A tryptophan on one of the target's helices lies at the heart of this site, with other aromatic side chains nearby. The target is a bacterial helix-turn-helix transcriptional regulator, and the design is a 79-residue minibinder. All structures here are models, and every effect on binding is computed from them rather than measured.

Target: MFFFAITELIPSHYSLSKKEFSRKEHLCWQFWELVIKHSHQHRDVAYYANSLSITPFYLSQLTKQYFNDVPKTLINRQVILKIKALLTHTTLSVNEIAIKLHFDDPSYLCRYFKRETDCSLSGYRQQYQRQ

Starting binder, the first running best: SSESLFKKLRRILQVLVPTGNFDGLFKLFDKLIEKIEDSDEDPKLIVMKASYVISEFQEAVSDNPKQLDKFIEKVEKIV

Structure prediction before any mutation:
């Protein structure tokens, strides 16, 4: 999937930035990097806050300022994009998707996707994968 | 500033998608990516900002199969 490869876009010949960004903005983009890399396995905000050595409350203030969103929403949107990509670009079963994305079982994956999208996995796949 | 753009991006897309002007939406994507790539920033920061824009546009078109396929093809040429 193209979003899994995105970190390979960094040109090896790019120079270091001449301008320091604020510590707050830098932390916010570090959070985003962690979400891209780990949202397939870690959906809890505490994991990300701990990884950045900040409180979940402070992380929430950062993401509200820079993305107008709370951390849980940013994480959930990435997880949903990953589920949608698997539904549209692979033939993996619901059980196989649940295993790949570290859901405890297929039923939890189904409830999660329905809650976040108002659509079933099978319904979403049927509508899009035949493309 | 760039922080103002990222704060507003989802709202902008929510307004644009219902208009059906996906060619305009993809032109906006191209301009945003070009602006990020042309910035004098740390390369890692450039990649993270680009990935956020890609993520927001992918979500915006995710329910339109034809447009999602076009977007994926466009991004694959970038990556």
């Amino acid at each position: 999937m193209f979003f899994f490869a995105i970190t390979e876009l960094i040109p090896s010949h790019y120079s270091l930035s001449k301008k320091e960004f604020s510590r707050k903005e830098h932390l916010c983009w570090q959070f985003w990097e962690l979400v891209i890399k780990h949202s397939h396995q870690h959906r809890d905000v505490a994991y990300y806050a701990n990884s950045l050595s900040i409180t979940p409350f402070y992380l929430s203030q950062l993401t509200k300022q820079y993305f107008n969103d709370v951390p849980k929403t940013l994480i959930n949107r990435q997880v949903i994009l990953k589920i949608k990509a698997l539904l549209t670009h692979t033939t993996l079963s619901v059980n196989e998707i649940a295993i790949k994305l570290h859901f405890d079982d297929p039923s939890y994956l189904c409830r999660y996707f329905k809650r976040e999208t108002d659509c079933s996995l099978s319904g979403y796949r049927q509508q899009y994968q035949r493309q | 500033s760039s922080e103002s753009l990222f704060k507003k991006l989802r709202r902008i897309l929510q307004v644009l998608v219902p208009t059906g002007n996906f060619d305009g939406l993809f032109k906006l994507f191209d301009k945003l990516i070009e602006k990020i790539e042309d910035s004098d920033e740390d390369p890692k920061l450039i990649v993270m900002k680009a990935s956020y824009v890609i993520s927001e546009f992918q979500e915006a078109v995710s329910d339109n199969p034809k447009q999602l396929d076009k977007f994926i093809e466009k991004v694959e040429k970038i990556v």

## Variant 1: Glu3

Problem: How does predicted affinity respond to changing the binder's glutamate 3 to aspartate?

Solution: It holds steady, and the change is not kept. In helix 1, Glu3 rests against target Tyr66. The shorter aspartate loses that contact and sits near the like-charged target Glu25, at no evident cost.

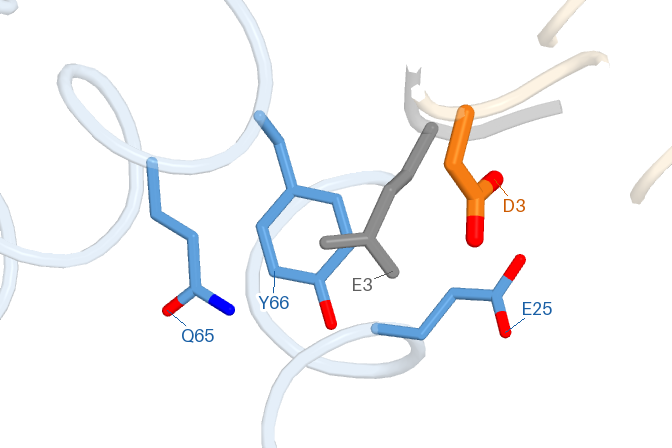
Glutamate 3 (gray) to aspartate (orange), with target Glu25, Gln65 and Tyr66 in blue. Here and below, any dashes link polar atoms that lie close in one sampled model; the text counts only contacts that most of the models share.

## Variant 2: Met48

Problem: With methionine 48 to leucine, does the binder become less sticky?

Solution: No, it is predicted to be far stickier and becomes the running best. In helix 3, Met48 touches target Trp32 and Glu33. Leucine keeps both contacts and adds target Trp29, although the backbone hydrogen bond to Trp32 disappears and binder Leu45 leaves target Phe21. A branched, less flexible hydrocarbon may fit the tryptophans better.

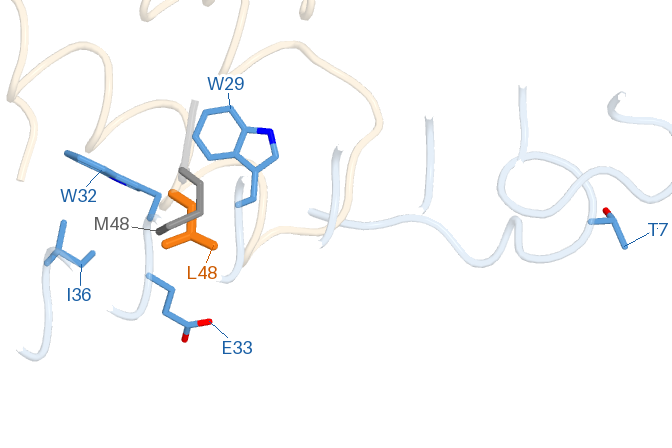
Methionine 48 to leucine, with target Trp29, Trp32, Glu33 and Ile36.

## Variant 3: Ser2

Problem: Does the serine 2 to methionine variant hold the target more tightly?

Solution: Seemingly not; its predicted grip loosens greatly, so serine stays. Ser2, in helix 1, has no lasting target contact, and the variant cannot be placed reliably. The contacts offer no explanation.

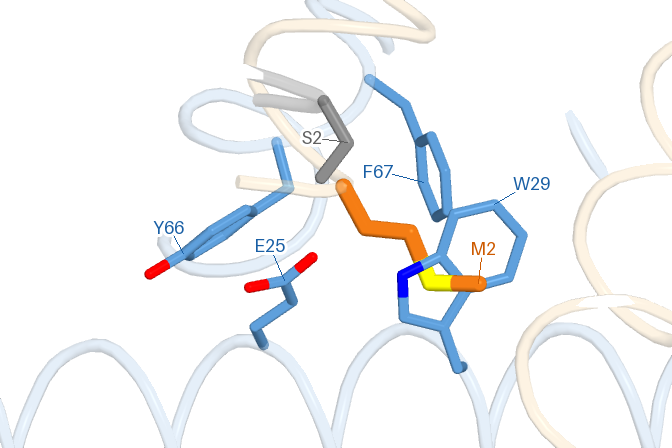
Serine 2 to methionine, overlaid on the earlier pose, with target Glu25, Trp29, Tyr66 and Phe67.

## Variant 4: Pro43 and Pro65

Problem: Against the running best, do proline 43 to threonine and proline 65 to threonine together improve binding?

Solution: No, predicted binding declines sharply, and both prolines stay. Pro43, in helix 3, has no steady partner in the running best, while Pro65, in helix 4, meets target Tyr128 and Gln131. The variant has no dependable placement. Proline's rigidity may matter, but neither change is isolated.

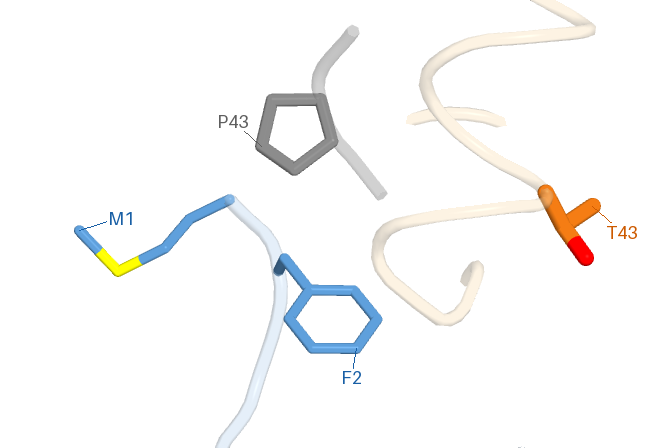
Proline 43 to threonine, overlaid on the earlier pose, with target Met1 and Phe2.

## Variant 5: Tyr52

Problem: Is it true that tyrosine 52 to phenylalanine would leave binding unaffected?

Solution: No, predicted binding drops steeply, so tyrosine stays. From helix 3, either ring contacts target Trp29, Trp32 and Phe67. Without the hydroxyl, however, the binder shifts and its Lys49 loses a salt bridge to target Glu25. The hydroxyl may help seat the helix.

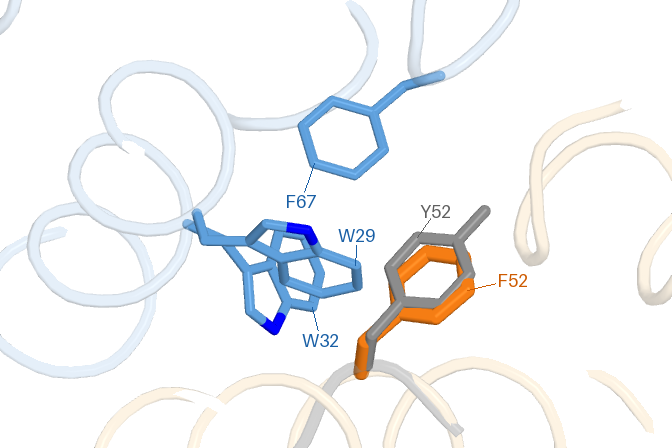
Tyrosine 52 to phenylalanine, with the old binder overlaid on the new pose beside target Trp29, Trp32 and Phe67.

## Variant 6: Pro65 and Lys66

Problem: How does binding shift, if at all, with proline 65 to valine plus lysine 66 to glutamine?

Solution: The prediction shifts far downward, and both changes are dropped. In helix 4, Pro65 lies against target Tyr128 and Gln131, while Lys66 lacks a regular partner. The variant's placement is uncertain. Losing proline is a plausible cause, though not isolated here.

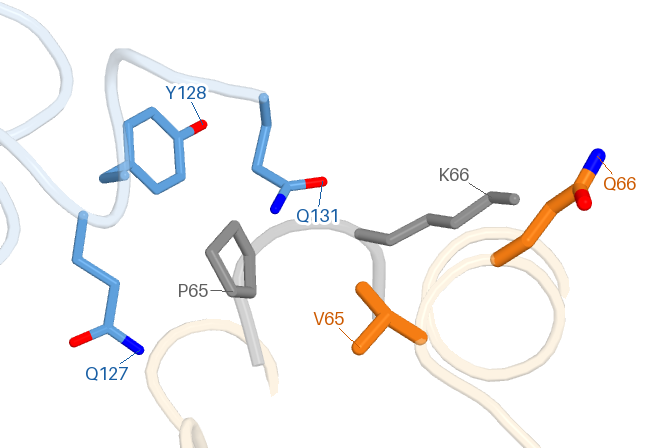
Proline 65 to valine and lysine 66 to glutamine, overlaid on the earlier pose, with target Gln127, Tyr128 and Gln131.

## Variant 7: Gln58

Problem: What does glutamine 58 to valine do to predicted affinity?

Solution: It stays about level, and glutamine remains. In helix 3, Gln58 grazes target Leu81. Valine makes fuller hydrophobic contact there, but binder Ser62 loses its backbone hydrogen bond to target Tyr124. The effects may cancel.

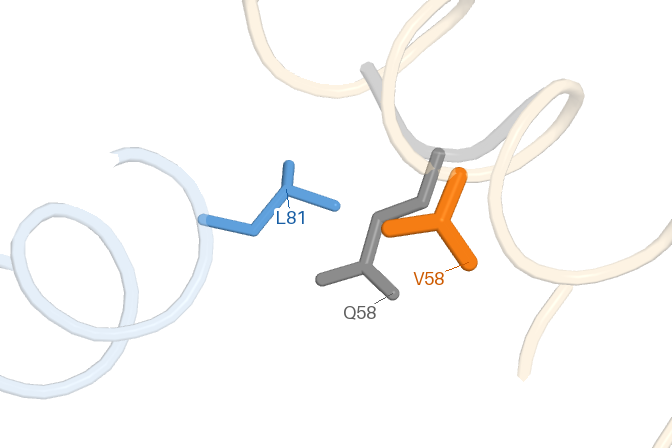
Glutamine 58 to valine, with target Leu81.

## Variant 8: Phe6

Problem: Does phenylalanine 6 to valine make the binder less sticky?

Solution: Yes, it is predicted to be less sticky, so phenylalanine stays. Both side chains reach target Trp29 and Phe67 from helix 1, but the smaller valine probably covers less of their aromatic surface.

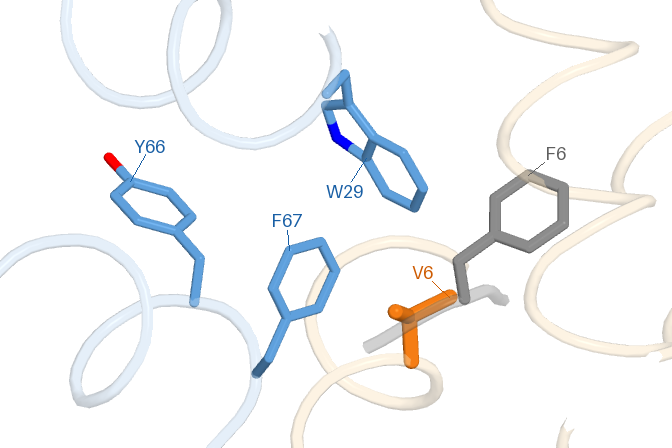
Phenylalanine 6 to valine, with target Trp29, Tyr66 and Phe67.

## Variant 9: Leu68 and Asp69

Problem: With leucine 68 to isoleucine and aspartate 69 to leucine, does the binder hold on more tightly?

Solution: Seemingly not; its modelled grip is much looser, and neither change is kept. In helix 4, Leu68 brushes target Tyr128 and binder Asp69 hydrogen-bonds to it. No trustworthy arrangement emerges afterward. Removing that polar group or reshaping the neighbouring side chain could be responsible.

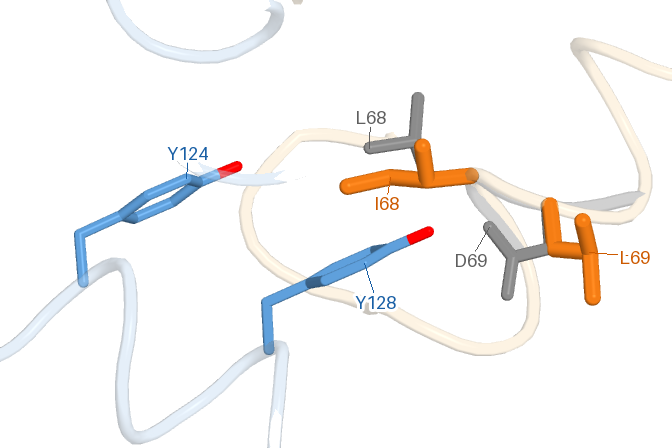
Leucine 68 to isoleucine and aspartate 69 to leucine, overlaid on the earlier pose, with target Tyr124 and Tyr128.

## Variant 10: Leu48

Problem: Compared with the running best, does leucine 48 to lysine improve binding?

Solution: No, computed binding declines greatly, so leucine stays. Leu48 nestles against target Trp29, Trp32 and Glu33, whereas the lysine variant cannot be positioned with confidence. Burying a charge here probably costs more than pairing with Glu33 could repay.

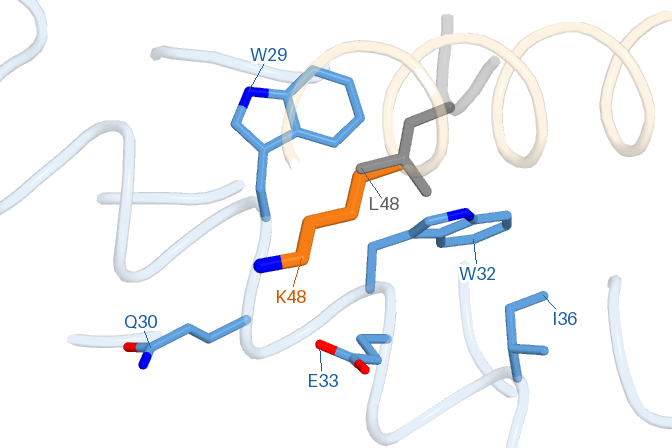
Leucine 48 to lysine, with target Trp29, Trp32, Glu33 and Ile36.

## Variant 11: Arg10

Problem: Would arginine 10 to tyrosine leave binding unaffected?

Solution: No, predicted binding falls sharply, and arginine stays. In helix 1, Arg10 forms a salt bridge with target Asp69 while touching the like-charged target Arg77. Tyrosine keeps only the Arg77 contact. Binder Leu45 and Gln58 gain contacts with target Phe21 and Phe3, respectively, but the lost bridge apparently outweighs these and any relief from repulsion.

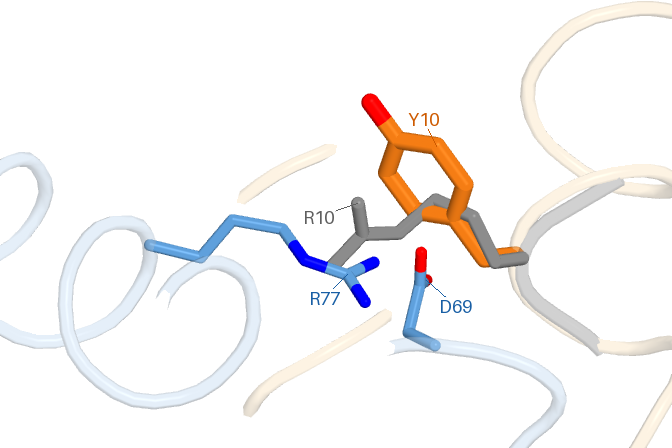
Arginine 10 to tyrosine, with the old binder overlaid on the new pose beside target Asp69 and Arg77.

## Variant 12: Pro65

Problem: Which way, if any, does binding shift with proline 65 to tyrosine?

Solution: Predicted binding shifts far downward, so proline remains. Its fit against target Tyr128 and Gln131 gives way to an uncertain placement. This change stands alone, suggesting that proline's compact ring or backbone constraint matters near the start of helix 4.

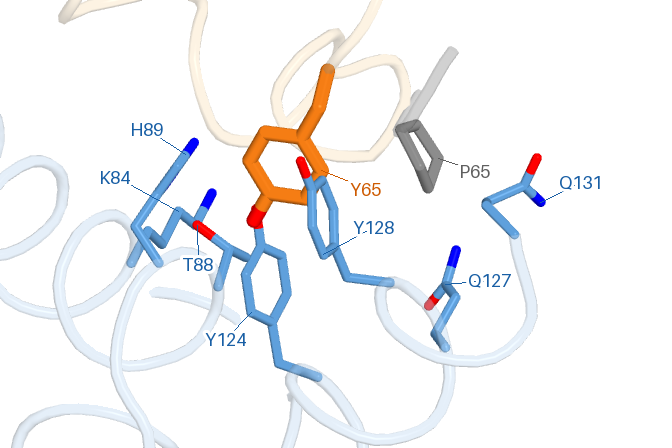
Proline 65 to tyrosine, overlaid on the earlier pose, with target Tyr124, Gln127, Tyr128 and Gln131.

## Variant 13: Asp42

Problem: What happens to predicted affinity with aspartate 42 to serine?

Solution: It falls a long way, and aspartate stays. Asp42, in the loop before helix 3, has no consistent target partner, and the variant finds no reliable position. Contacts leave this result unexplained.

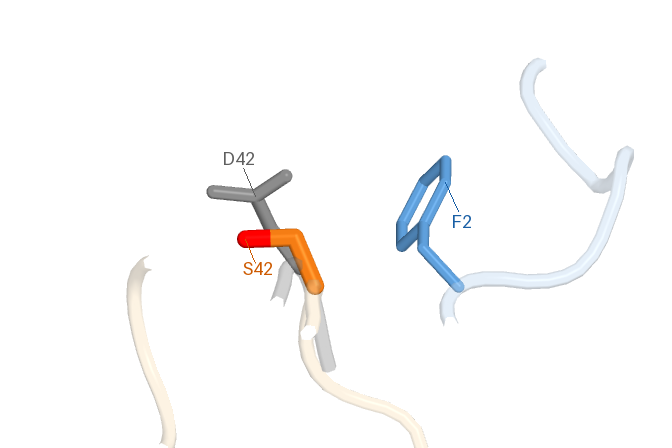
Aspartate 42 to serine, overlaid on the earlier pose, with target Phe2.

## Variant 14: Ile72

Problem: Does isoleucine 72 to lysine tighten the binder's hold?

Solution: Seemingly not; its predicted grip stays similar, and isoleucine remains. In helix 4, Ile72 only skims target His89, whereas lysine hydrogen-bonds to it. Competition from water may make that bond worth little.

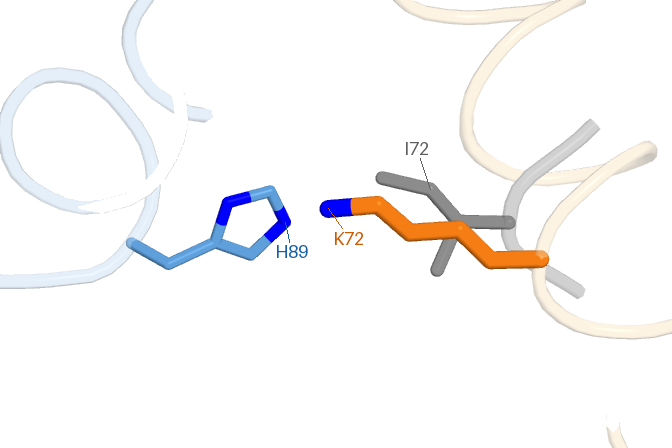
Isoleucine 72 to lysine, with target His89.

## Variant 15: Leu45 and Glu59

Problem: Do leucine 45 to isoleucine and glutamate 59 to tyrosine together improve on the running best?

Solution: Yes, predicted binding improves, and both helix 3 changes are carried forward. Leu45 touches target Trp29; isoleucine also reaches target Tyr14 and Phe21. Tyr59 gives up glutamate's salt bridge with target Arg77, still lies against target Arg77 and Leu81, and adds target Ile80.

Nearby, binder Glu41 now meets target Lys19, while binder Asp42 touches target Tyr14 and hydrogen-bonds to the backbone of target Ser15. Broader packing may explain the gain, but neither change can be credited alone.

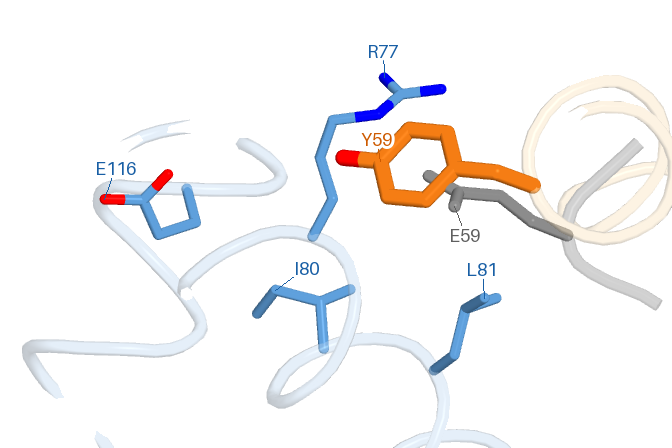
Glutamate 59 to tyrosine, with target Arg77, Ile80, Leu81 and Glu116.

## Variant 16: Ser62

Problem: How does binding shift, if at all, with serine 62 to valine?

Solution: Predicted binding hardly shifts, so serine stays. At the end of helix 3, Ser62 hydrogen-bonds to target Lys84 and, through its backbone, target Tyr124. Valine loses these bonds, still touches Lys84 and adds target Leu81.

Binder Asp63 gains a hydrogen bond to target Tyr124, and binder Asp69 a salt bridge to target Arg130, but contacts with target Pro11, Ser15 and Lys19 are lost. The trade appears even.

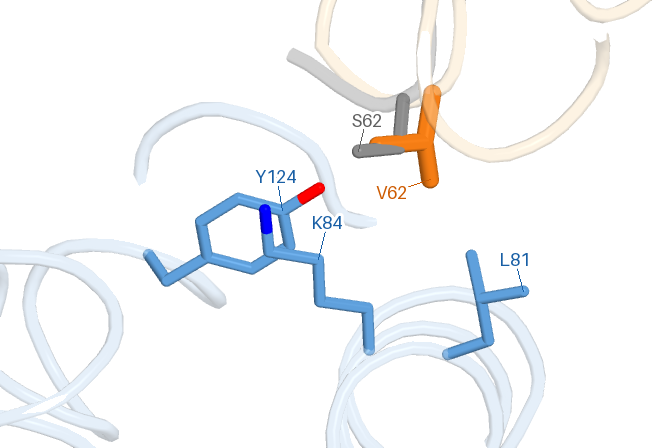
Serine 62 to valine, with target Leu81, Lys84 and Tyr124.

## What the target wants

The overall best is variant 15, combining methionine 48 to leucine, leucine 45 to isoleucine and glutamate 59 to tyrosine. It is predicted to bind far better than the start, with a confidently modelled interface.

Final binder: SSESLFKKLRRILQVLVPTGNFDGLFKLFDKLIEKIEDSDEDPKIIVLKASYVISEFQYAVSDNPKQLDKFIEKVEKIV

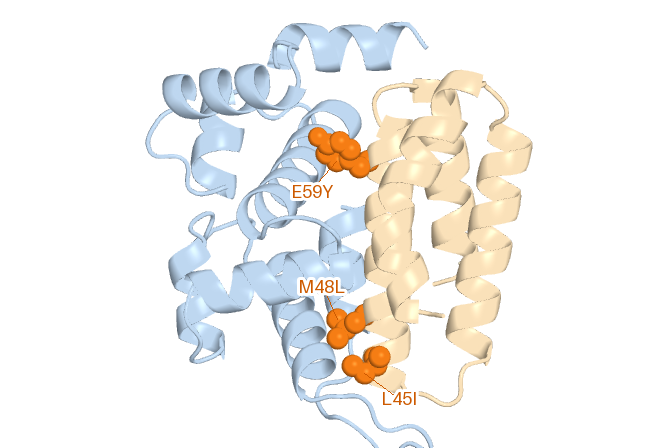
The final complex, with the target pale blue, the binder pale orange and the changed side chains as orange spheres.

The predictions favor an interface carried by binder helix 3, with leucine at 48 and tyrosine at 52 against target Trp29 and Trp32. As a pair, binder Ile45 and Tyr59 extend the packing toward target Phe21 and Ile80. From helix 1, the predictions favor a large aromatic at 6 and a positive side chain at 10, facing target Asp69. In helix 4, they favor proline at 65, against target Tyr128.

The substitutions tried at binder positions 3, 58, 62 and 72 make little predicted difference. The predictions argue against lysine at 48, removing the hydroxyl at 52, shrinking Phe6, losing Arg10's salt bridge, or replacing binder Leu68 and Asp69 together. They also favor keeping binder Ser2 and Asp42, so a residue without an obvious target contact is not necessarily free to change.